# Reading an antibody interface through its substitutions

Target, a terminal repeat-encoded protein from Caudoviricetes: MKNVKNLKNWLKRNDYDFEEYNTPDGCGSTLKGIIIHNIEFATENDELVALFPDGDYEHMTNRQAYNFIRKNI

Starting antibody Fv: VH: QVQLVQSGAEVKKPGASVKVSCKASGYTFTDYYMEWVRQAPRQGLEWMGEISVGSASTRLNQKFKDRVTMTRDTSTSTVYMELSSLRSEDTAVYYCARSDYQIIFEYWGQGTLVTVSS VL: DIVMTQTPLSLSVTPGQPASISCRSSQSLLRFYLPTDLYWYLHKPGQPPQLLIYEVSNRFSGVPDRFSGSGSGTDFTLKISRVEAEDVGVYYCMQTSYGPRTFGGGTKVEIK

The predicted pose of the binder on its target:
Amino acid sequence: MKNVKNLKNWLKRNDYDFEEYNTPDGCGSTLKGIIIHNIEFATENDELVALFPDGDYEHMTNRQAYNFIRKNI
Amino acid sequence: QVQLVQSGAEVKKPGASVKVSCKASGYTFTDYYMEWVRQAPRQGLEWMGEISVGSASTRLNQKFKDRVTMTRDTSTSTVYMELSSLRSEDTAVYYCARSDYQIIFEYWGQGTLVTVSS
Amino acid sequence: DIVMTQTPLSLSVTPGQPASISCRSSQSLLRFYLPTDLYWYLHKPGQPPQLLIYEVSNRFSGVPDRFSGSGSGTDFTLKISRVEAEDVGVYYCMQTSYGPRTFGGGTKVEIK
């Protein structure tokens, strides 16, 4: 949750276009993921998980995700 | 000119706490992370943790998680590291270092010697 | 935690001669979609550490081209093609690919 919120804030600050989605998690609407350039970022085990279009995934810290996005998007 | 100025040396007894400050100048304080690294006598470098100055979010080395607190004050451009329940093994020079998104520690404070002795 | 093991513990080098420092990680630092975050720092007496190399092989701004980094997986090397007096100090590798940032134990480089 906090990792995806921090990613959203970072993307806004850096003027990236992205989509967000929320899913019910027992209480209201909660930010669950970010989709940018067909890569989905969500949280798993206190890290971001990046899901790629081919079905591959990789765990990242927020700082690793920011570096990835700067270089590849 | 980026500067990181740390608080002065401290002498503490086992079981006490120490709070080291790191005052930043010469750049936009909230755009960067601050890292804390220590070096015990005749030892190598040991990473303690980091704080996102913009969000106040922290990531701590699990070795210290129960004993270390990192905070910041944007009004004074100062980052703090507090280490509690001090042991003699905590005798070290403590450094703050600014890091960017590439996790490059380009600018370091002068270091703060903390001596823990009975 | 990833343990970083440096060899040798110390080097004594004649000025103008090459030096090579090895750093080995306890597990592979290879990532699929991320670079290998392996760094080299030099800690000179009386100064804070200074960055030499990031992402295995990229020289930091202002670092002379006599410094080069290489390696992949678990094995990494810093080479100094011609050691100069200003290169004296303790060299550390650091990884931040996985878990907490961890430093190698250091390699002391001296001029003989």

HC and LC mark the antibody's heavy and light chains, each numbered sequentially; residues without a chain label belong to the target. None of these antibodies has been made or tested, and all structures and binding effects are predictions.

The site has a basic helix and an acidic strand. On the helix, Arg63 forms salt bridges with HC Glu35 and HC Glu50, while Lys71 pairs with LC Glu55. The antibody's CDR-L1 loop meets Asp56 and Glu58 on the strand, along with a hydrophobic patch of Phe52, Met60 and Phe68.

Each design is compared with the parent sequence, meaning the best so far. Substitutions carry forward only when a design becomes the new parent.

## Design 1

True or false: relative to the parent sequence, HC Y101Q is predicted to favor binding.

Result: False; predicted binding is about the same. In CDR-H3, HC Tyr101 rests against Asn67 and Arg70. Glutamine lies against Tyr66 and Arg70 and makes a backbone hydrogen bond to Asn67, which may offset losing the ring.

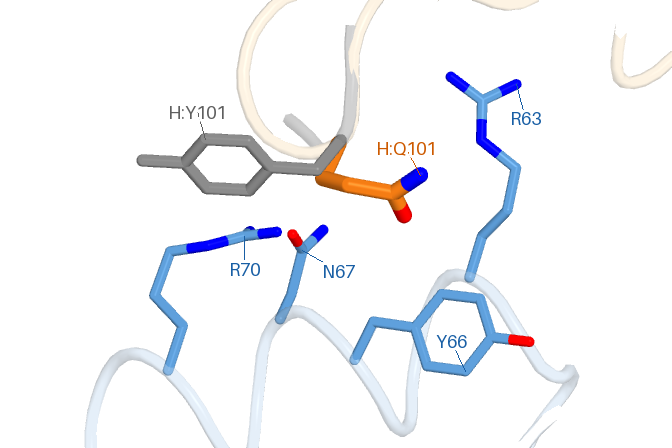
HC Y101Q near Arg63, Tyr66, Asn67 and Arg70, with the old side chain gray, the new one orange and target residues blue. The close-ups each come from a single predicted structure, whose polar contacts are dashed; some don't hold up in repeat predictions, and the text doesn't count them.

## Design 2

Do HC I103Y and LC Y33G weaken or strengthen predicted binding?

Result: They weaken it greatly, leaving no reliable bound structure. In the parent, HC Ile103 only grazes Arg63, but LC Tyr33 covers Phe52, Asp56, Glu58 and Phe68 and hydrogen-bonds to Asp56. Glycine removes that side chain and may loosen CDR-L1, though neither substitution is tested alone.

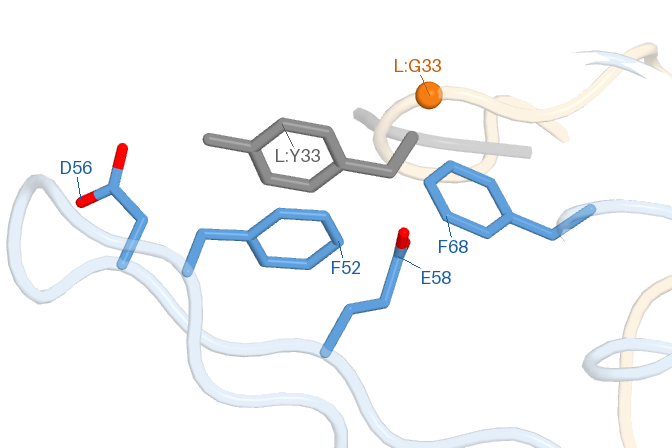
LC Y33G overlaid on the parent's pose, beside Phe52, Asp56, Glu58 and Phe68.

## Design 3

Do HC S99D, HC Y101S, HC Q102I and LC Y33R do anything to predicted binding?

Result: Yes, they weaken it sharply. In the parent, HC Ser99 hydrogen-bonds to Arg63, HC Gln102 brushes Asn67, and both tyrosines lie against the target. Losing the rings may cost packing, but the variant's placement is too uncertain to establish a cause.

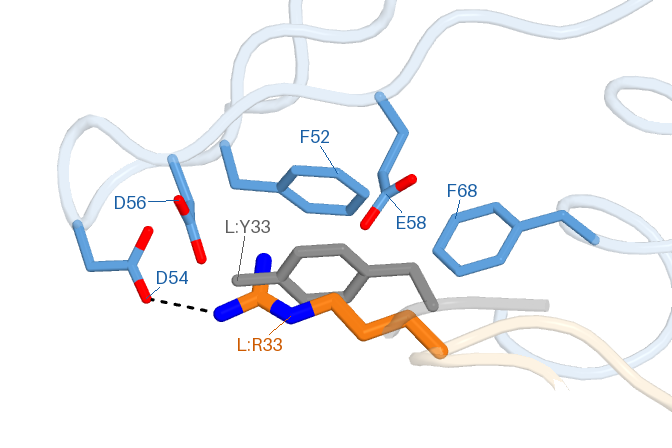
LC Y33R with Phe52, Asp56, Glu58 and Phe68.

## Design 4

Is the variant with HC Y101R and LC D37T expected to bind worse?

Result: Yes, far worse, and it has no dependable pose. Arginine replaces a ring next to Arg70, plausibly causing repulsion. LC Asp37 has no steady contact in this parent, but removing its charge may also be unfavorable near a basic helix.

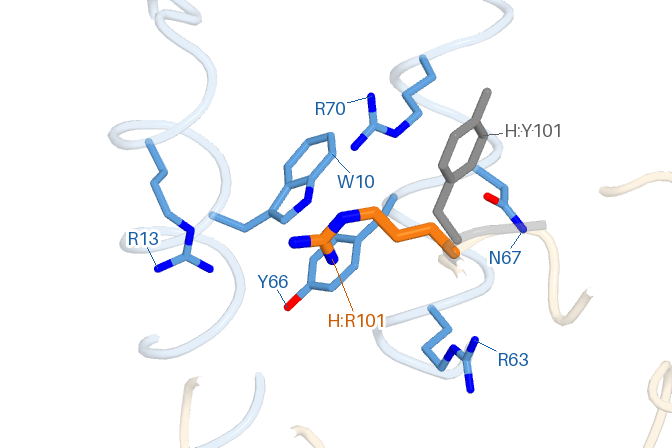
HC Y101R overlaid on the parent's pose, near Arg63, Tyr66, Asn67 and Arg70.

## Design 5

Is the variant with HC S52E and HC Y101P worth pursuing for binding?

Result: Yes, it is predicted to bind far better and becomes the parent sequence. In CDR-H2, HC Ser52 has no steady partner, whereas the longer glutamate reaches Tyr66 and hydrogen-bonds to it. HC Pro101 fits against Tyr66, Asn67 and Arg70, with a backbone hydrogen bond to Arg63.

Elsewhere, HC Asp100 pairs with Arg70, and hydrogen bonds form from HC Ser57 to Asn6 and from HC Tyr33 to the Arg63 backbone. Arg63 loses its bonds to HC Glu35, HC Glu50 and HC Ser99. The helix appears to settle differently, and neither substitution can take sole credit.

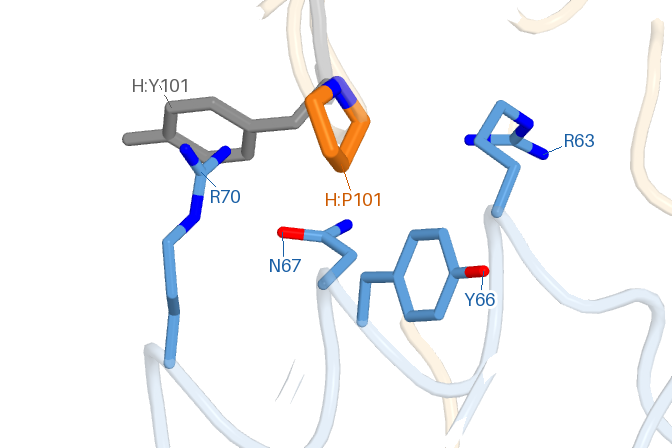
HC Y101P with Arg63, Tyr66, Asn67 and Arg70.

## Design 6

Before ordering HC S55H, HC R59K, LC Y33F and LC D37A, ask: do they hurt predicted binding?

Result: Yes, it suffers badly, and the complex cannot be modelled reliably. The parent's HC Ser55 and HC Arg59 only skim Asn6 and Thr61, respectively. The LC changes look costlier: alanine cannot keep the salt bridge LC Asp37 now makes with Arg63, and phenylalanine lacks a hydroxyl to bond with Asp56.

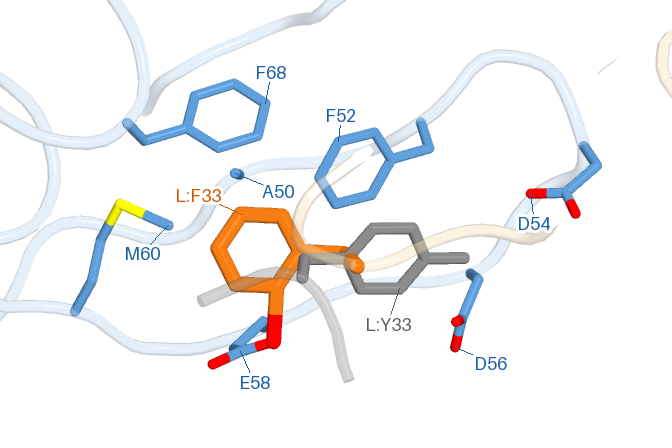
LC Y33F among Phe52, Asp56, Glu58, Met60 and Phe68.

## Design 7

True or false: HC Y33W, HC S55R, HC P101E and LC T96A together are predicted to favor binding.

Result: False; they strongly disfavor it. Some contacts look useful: HC Trp33 reaches Tyr66, HC Arg55 hydrogen-bonds to Asn6, and HC Glu101 pairs with Arg70. However, HC positions 33 and 101 and LC position 96 lose their hydrogen bonds to Arg63, which returns to its original HC partners. HC Glu52 also releases Tyr66, and HC Ser57 releases Asn6. Undoing the parent's arrangement may outweigh the local gains.

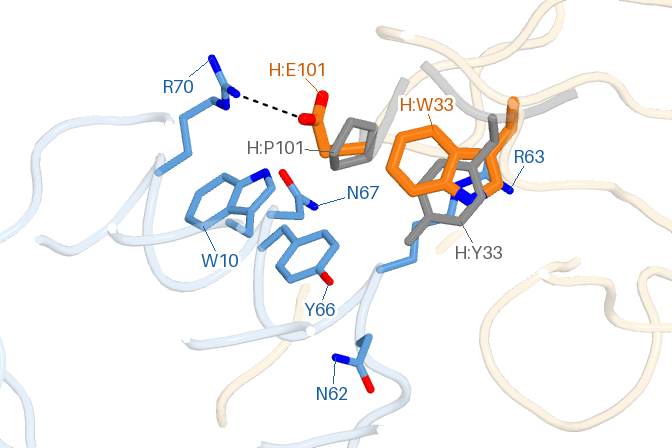
HC P101E and HC Y33W with Arg63, Tyr66, Asn67 and Arg70.

## Design 8

Does LC E55Y weaken or strengthen predicted binding?

Result: It weakens it greatly, and no trustworthy pose emerges. In CDR-L2, LC Glu55 hydrogen-bonds to Asn67 and forms a salt bridge with Lys71. Tyrosine is bulkier and uncharged, so lost charge pairing or crowding probably explains the drop.

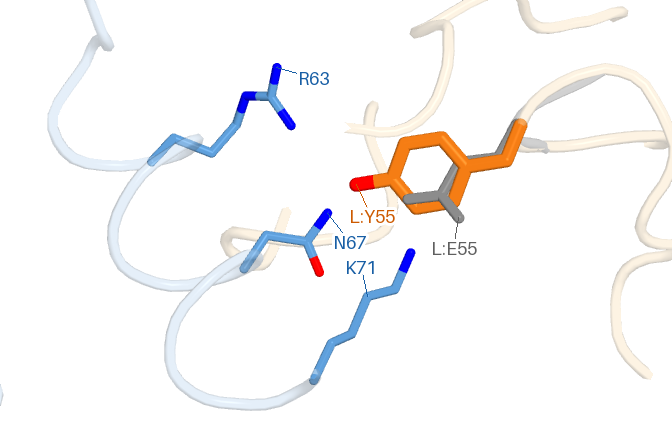
LC E55Y overlaid on the parent's pose, near Arg63, Asn67 and Lys71.

## Design 9

Do LC Y33G and LC T96S change predicted binding at all?

Result: Yes, they weaken it severely, leaving the bound geometry uncertain. Glycine removes the ring that meets Phe52, Asp56 and Glu58. LC Thr96 bonds to Arg63 and Gln64 through its backbone, which serine could also do, so glycine is the likelier cause.

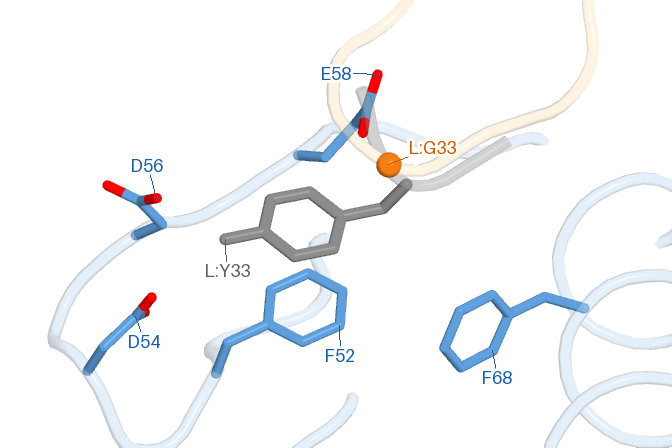
LC Y33G overlaid on the parent's pose, facing Phe52, Asp56, Glu58 and Phe68.

## Design 10

Is the variant with HC S57R and LC R31H expected to bind worse?

Result: Yes, worse. LC Arg31 forms a salt bridge with Glu58 and bonds to the His59 backbone; the shorter, mostly neutral histidine only brushes Glu58 and Gln64. HC Arg57 bonds to Asn3 and Asn62 instead of Asn6, and HC Glu52 loses Tyr66. New contacts with Glu58 from neighboring CDR-L1 residues apparently do not compensate.

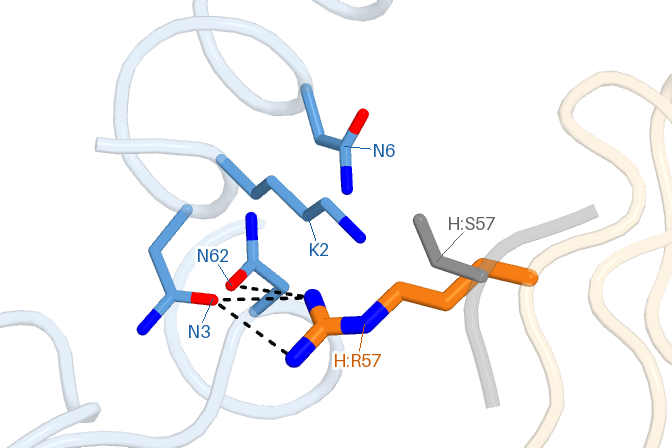
HC S57R with Lys2, Asn3, Asn6 and Asn62.

## Design 11

Is LC P35V worth pursuing?

Result: Not for binding, which is predicted to be about unchanged. LC Pro35 scarcely reaches Asn67 and Lys71, while valine sits against Lys71. Backbone hydrogen bonds from LC Tyr33 to Glu58 and from LC Thr96 to Arg63 disappear, perhaps cancelling that gain.

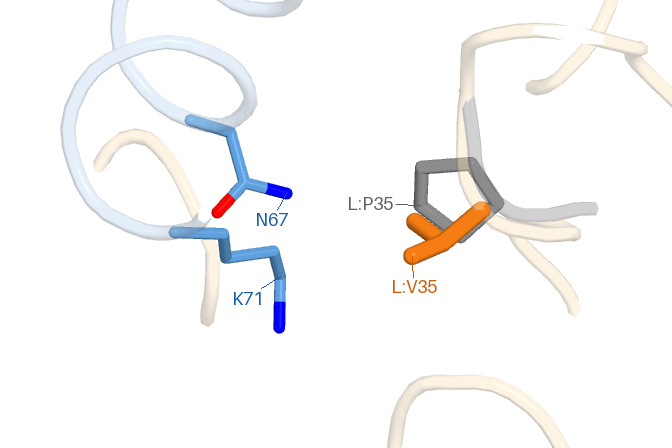
LC P35V beside Asn67 and Lys71.

## Design 12

Before LC T96D goes on an order sheet, is it predicted to hurt binding?

Result: No, it helps, and this design becomes the parent sequence. In CDR-L3, aspartate keeps threonine's backbone hydrogen bond to Gln64 and exchanges the one to Arg63 for a salt bridge. As the only substitution, it supports placing a negative charge here against Arg63.

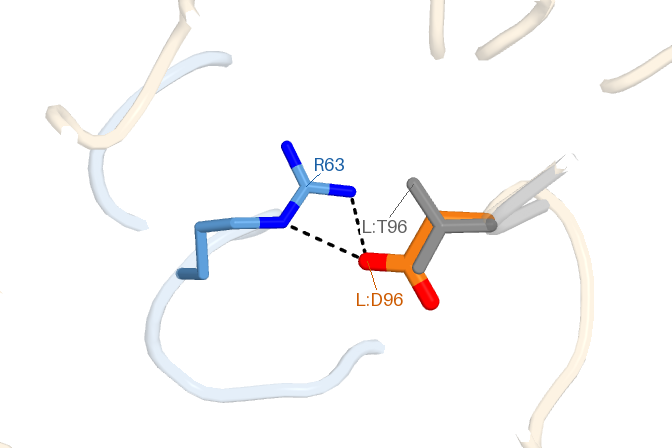
LC T96D beside Arg63.

## Design 13

True or false: HC Y33R, HC P101A, LC L34T and LC S97R are predicted to favor binding.

Result: False; they heavily disfavor it, with no convincing complex. HC Tyr33 and LC Ser97 contact Arg63 and Gln64, respectively, so arginines there may repel the basic helix. Alanine offers that helix less surface than proline, and threonine may fit Met60 and Phe68 less well than leucine. These effects cannot be separated.

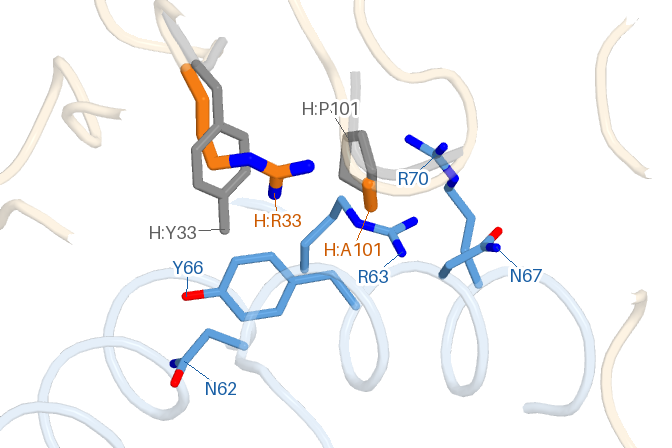
HC P101A and HC Y33R overlaid on the parent's pose, near Arg63, Tyr66, Asn67 and Arg70.

## Design 14

Do HC S57Y and HC P101Y weaken or strengthen predicted binding?

Result: They weaken it greatly. HC Tyr57 leans on Lys2 and Asn6 but loses serine's hydrogen bond. HC Tyr101 adds contact with Trp10 but loses the backbone bond to Arg63. The links from HC Asp100 to Arg70 and LC Glu55 to Asn67 also vanish, suggesting that bulk disrupts polar contacts.

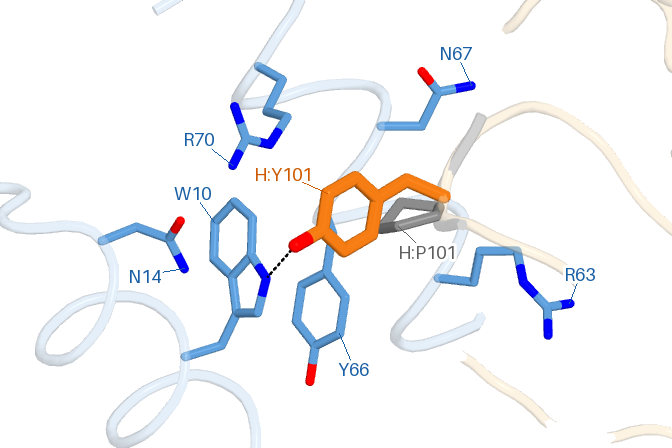
HC P101Y with Trp10, Arg63, Tyr66, Asn67 and Arg70.

## Design 15

Does HC G54W do anything to predicted binding?

Result: Not really; it is neutral. HC Gly54 has no steady contact, while tryptophan reaches Trp10, Arg13 and Tyr66. Losses elsewhere, including packing by HC Glu52 and the bond from LC Glu55 to Asn67, may balance the added surface.

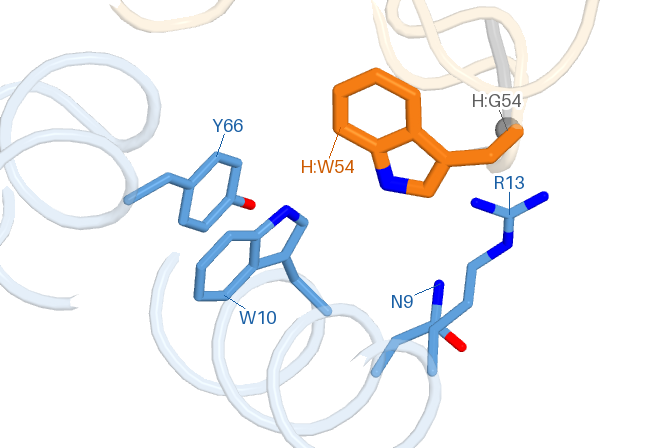
HC G54W with Asn9, Trp10, Arg13 and Tyr66.

## Design 16

Is the variant with HC Y33F, HC S55E, HC P101E and LC Y33V expected to bind worse?

Result: No, better, and it becomes the parent sequence. Where serine only grazes Asn6, HC Glu55 pairs with Lys5 and hydrogen-bonds to Asn9. HC Glu101 keeps proline's contacts and takes over the Arg70 salt bridge from HC Asp100. HC Phe33 gives up a hydrogen bond but lies against Arg63 and Tyr66.

LC Val33 loses the bond to Asp56 and contacts Phe52 and Phe68, while LC Phe32 now covers Phe52 and Asp56. Better charge matching plausibly contributes, but no substitution is isolated, and HC P101E also occurs in the much poorer Design 7.

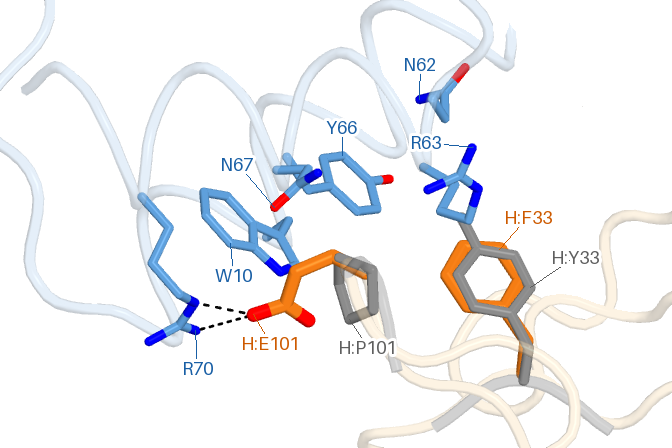
HC P101E and HC Y33F with Arg63, Tyr66, Asn67 and Arg70.

## Design 17

Is the variant with HC T58S, HC I104E, LC F32N and LC L34I worth pursuing?

Result: Not for binding; the prediction is about unchanged. HC Glu104 adds a salt bridge to Arg63, while LC Asn32 loses the ring's packing against Phe52, Asp56 and Glu58. LC Ile34 trades Glu58 for Phe68, and HC Ser58 loses a faint contact with Lys2. Gains and losses may cancel.

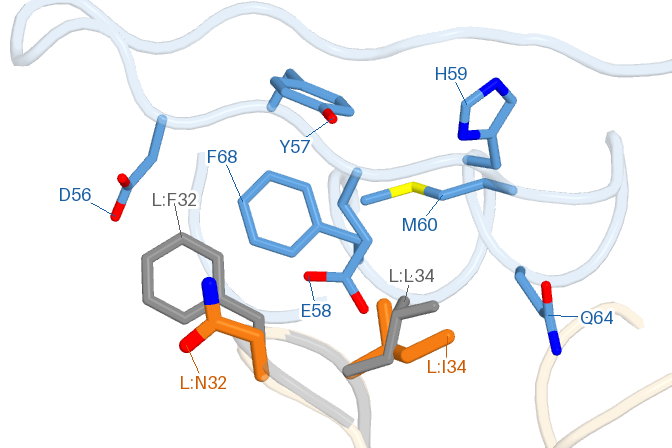
LC L34I and LC F32N with Asp56, Glu58, Met60, Gln64 and Phe68.

## Design 18

Before ordering LC F32K, ask: does it hurt predicted binding?

Result: No, it is essentially neutral. Lysine loses the ring's contact with Phe52 but stays against Glu58, pairs with Asp56 and hydrogen-bonds to the Tyr57 backbone. Polar contacts seem able to replace aromatic packing here.

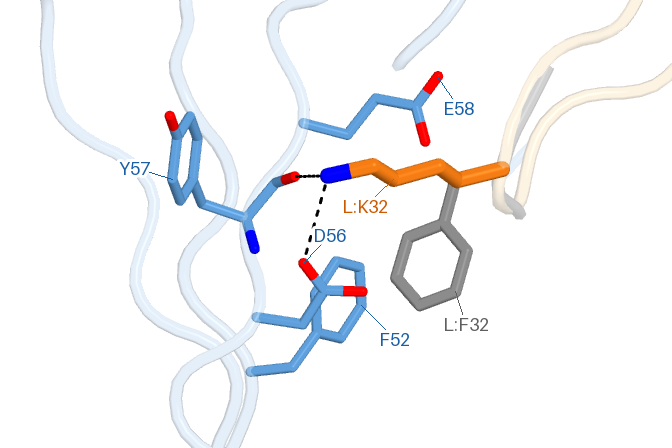
LC F32K with Phe52, Asp56, Tyr57 and Glu58.

## What the target wants

Design 16 is the best overall and is predicted to bind far better than the start. Relative to the start, it carries HC Y33F, HC S52E, HC S55E, HC Y101E, LC Y33V and LC T96D.

Its sequence: VH: QVQLVQSGAEVKKPGASVKVSCKASGYTFTDYFMEWVRQAPRQGLEWMGEIEVGEASTRLNQKFKDRVTMTRDTSTSTVYMELSSLRSEDTAVYYCARSDEQIIFEYWGQGTLVTVSS VL: DIVMTQTPLSLSVTPGQPASISCRSSQSLLRFVLPTDLYWYLHKPGQPPQLLIYEVSNRFSGVPDRFSGSGSGTDFTLKISRVEAEDVGVYYCMQDSYGPRTFGGGTKVEIK

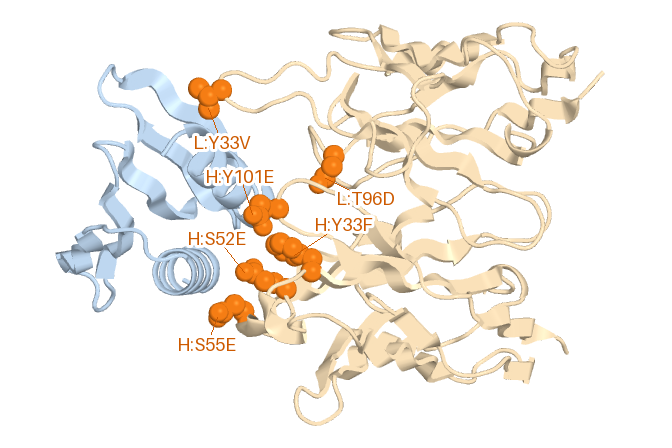
The whole final complex, with the target pale blue, the antibody pale orange and side chains that differ from the start as orange spheres.

The predictions favor acidic side chains facing the basic helices. The clearest evidence is for LC Asp96 against Arg63 and LC Glu55 against Lys71, each tested by a single substitution. Combined changes also support LC Asp37 at Arg63, HC Glu55 at Lys5 and HC Glu52 as a hydrogen-bond partner for Tyr66. The favored designs have tyrosine or phenylalanine at HC position 33, and proline or glutamate at HC position 101 with its backbone bonded to Arg63.

At the acidic strand the preferred charge reverses, with LC Arg31 meeting Glu58. The neighboring hydrophobic patch appears to suit tyrosine or, in the right company, valine at LC position 33, and leucine or isoleucine at LC position 34. LC position 32 accepts either phenylalanine or lysine.

The predictions argue against tyrosine at LC position 55 and, less directly, against glycine at LC position 33 or added arginines near the basic helices. They give no reward for larger rings that gain surface while existing polar contacts are lost.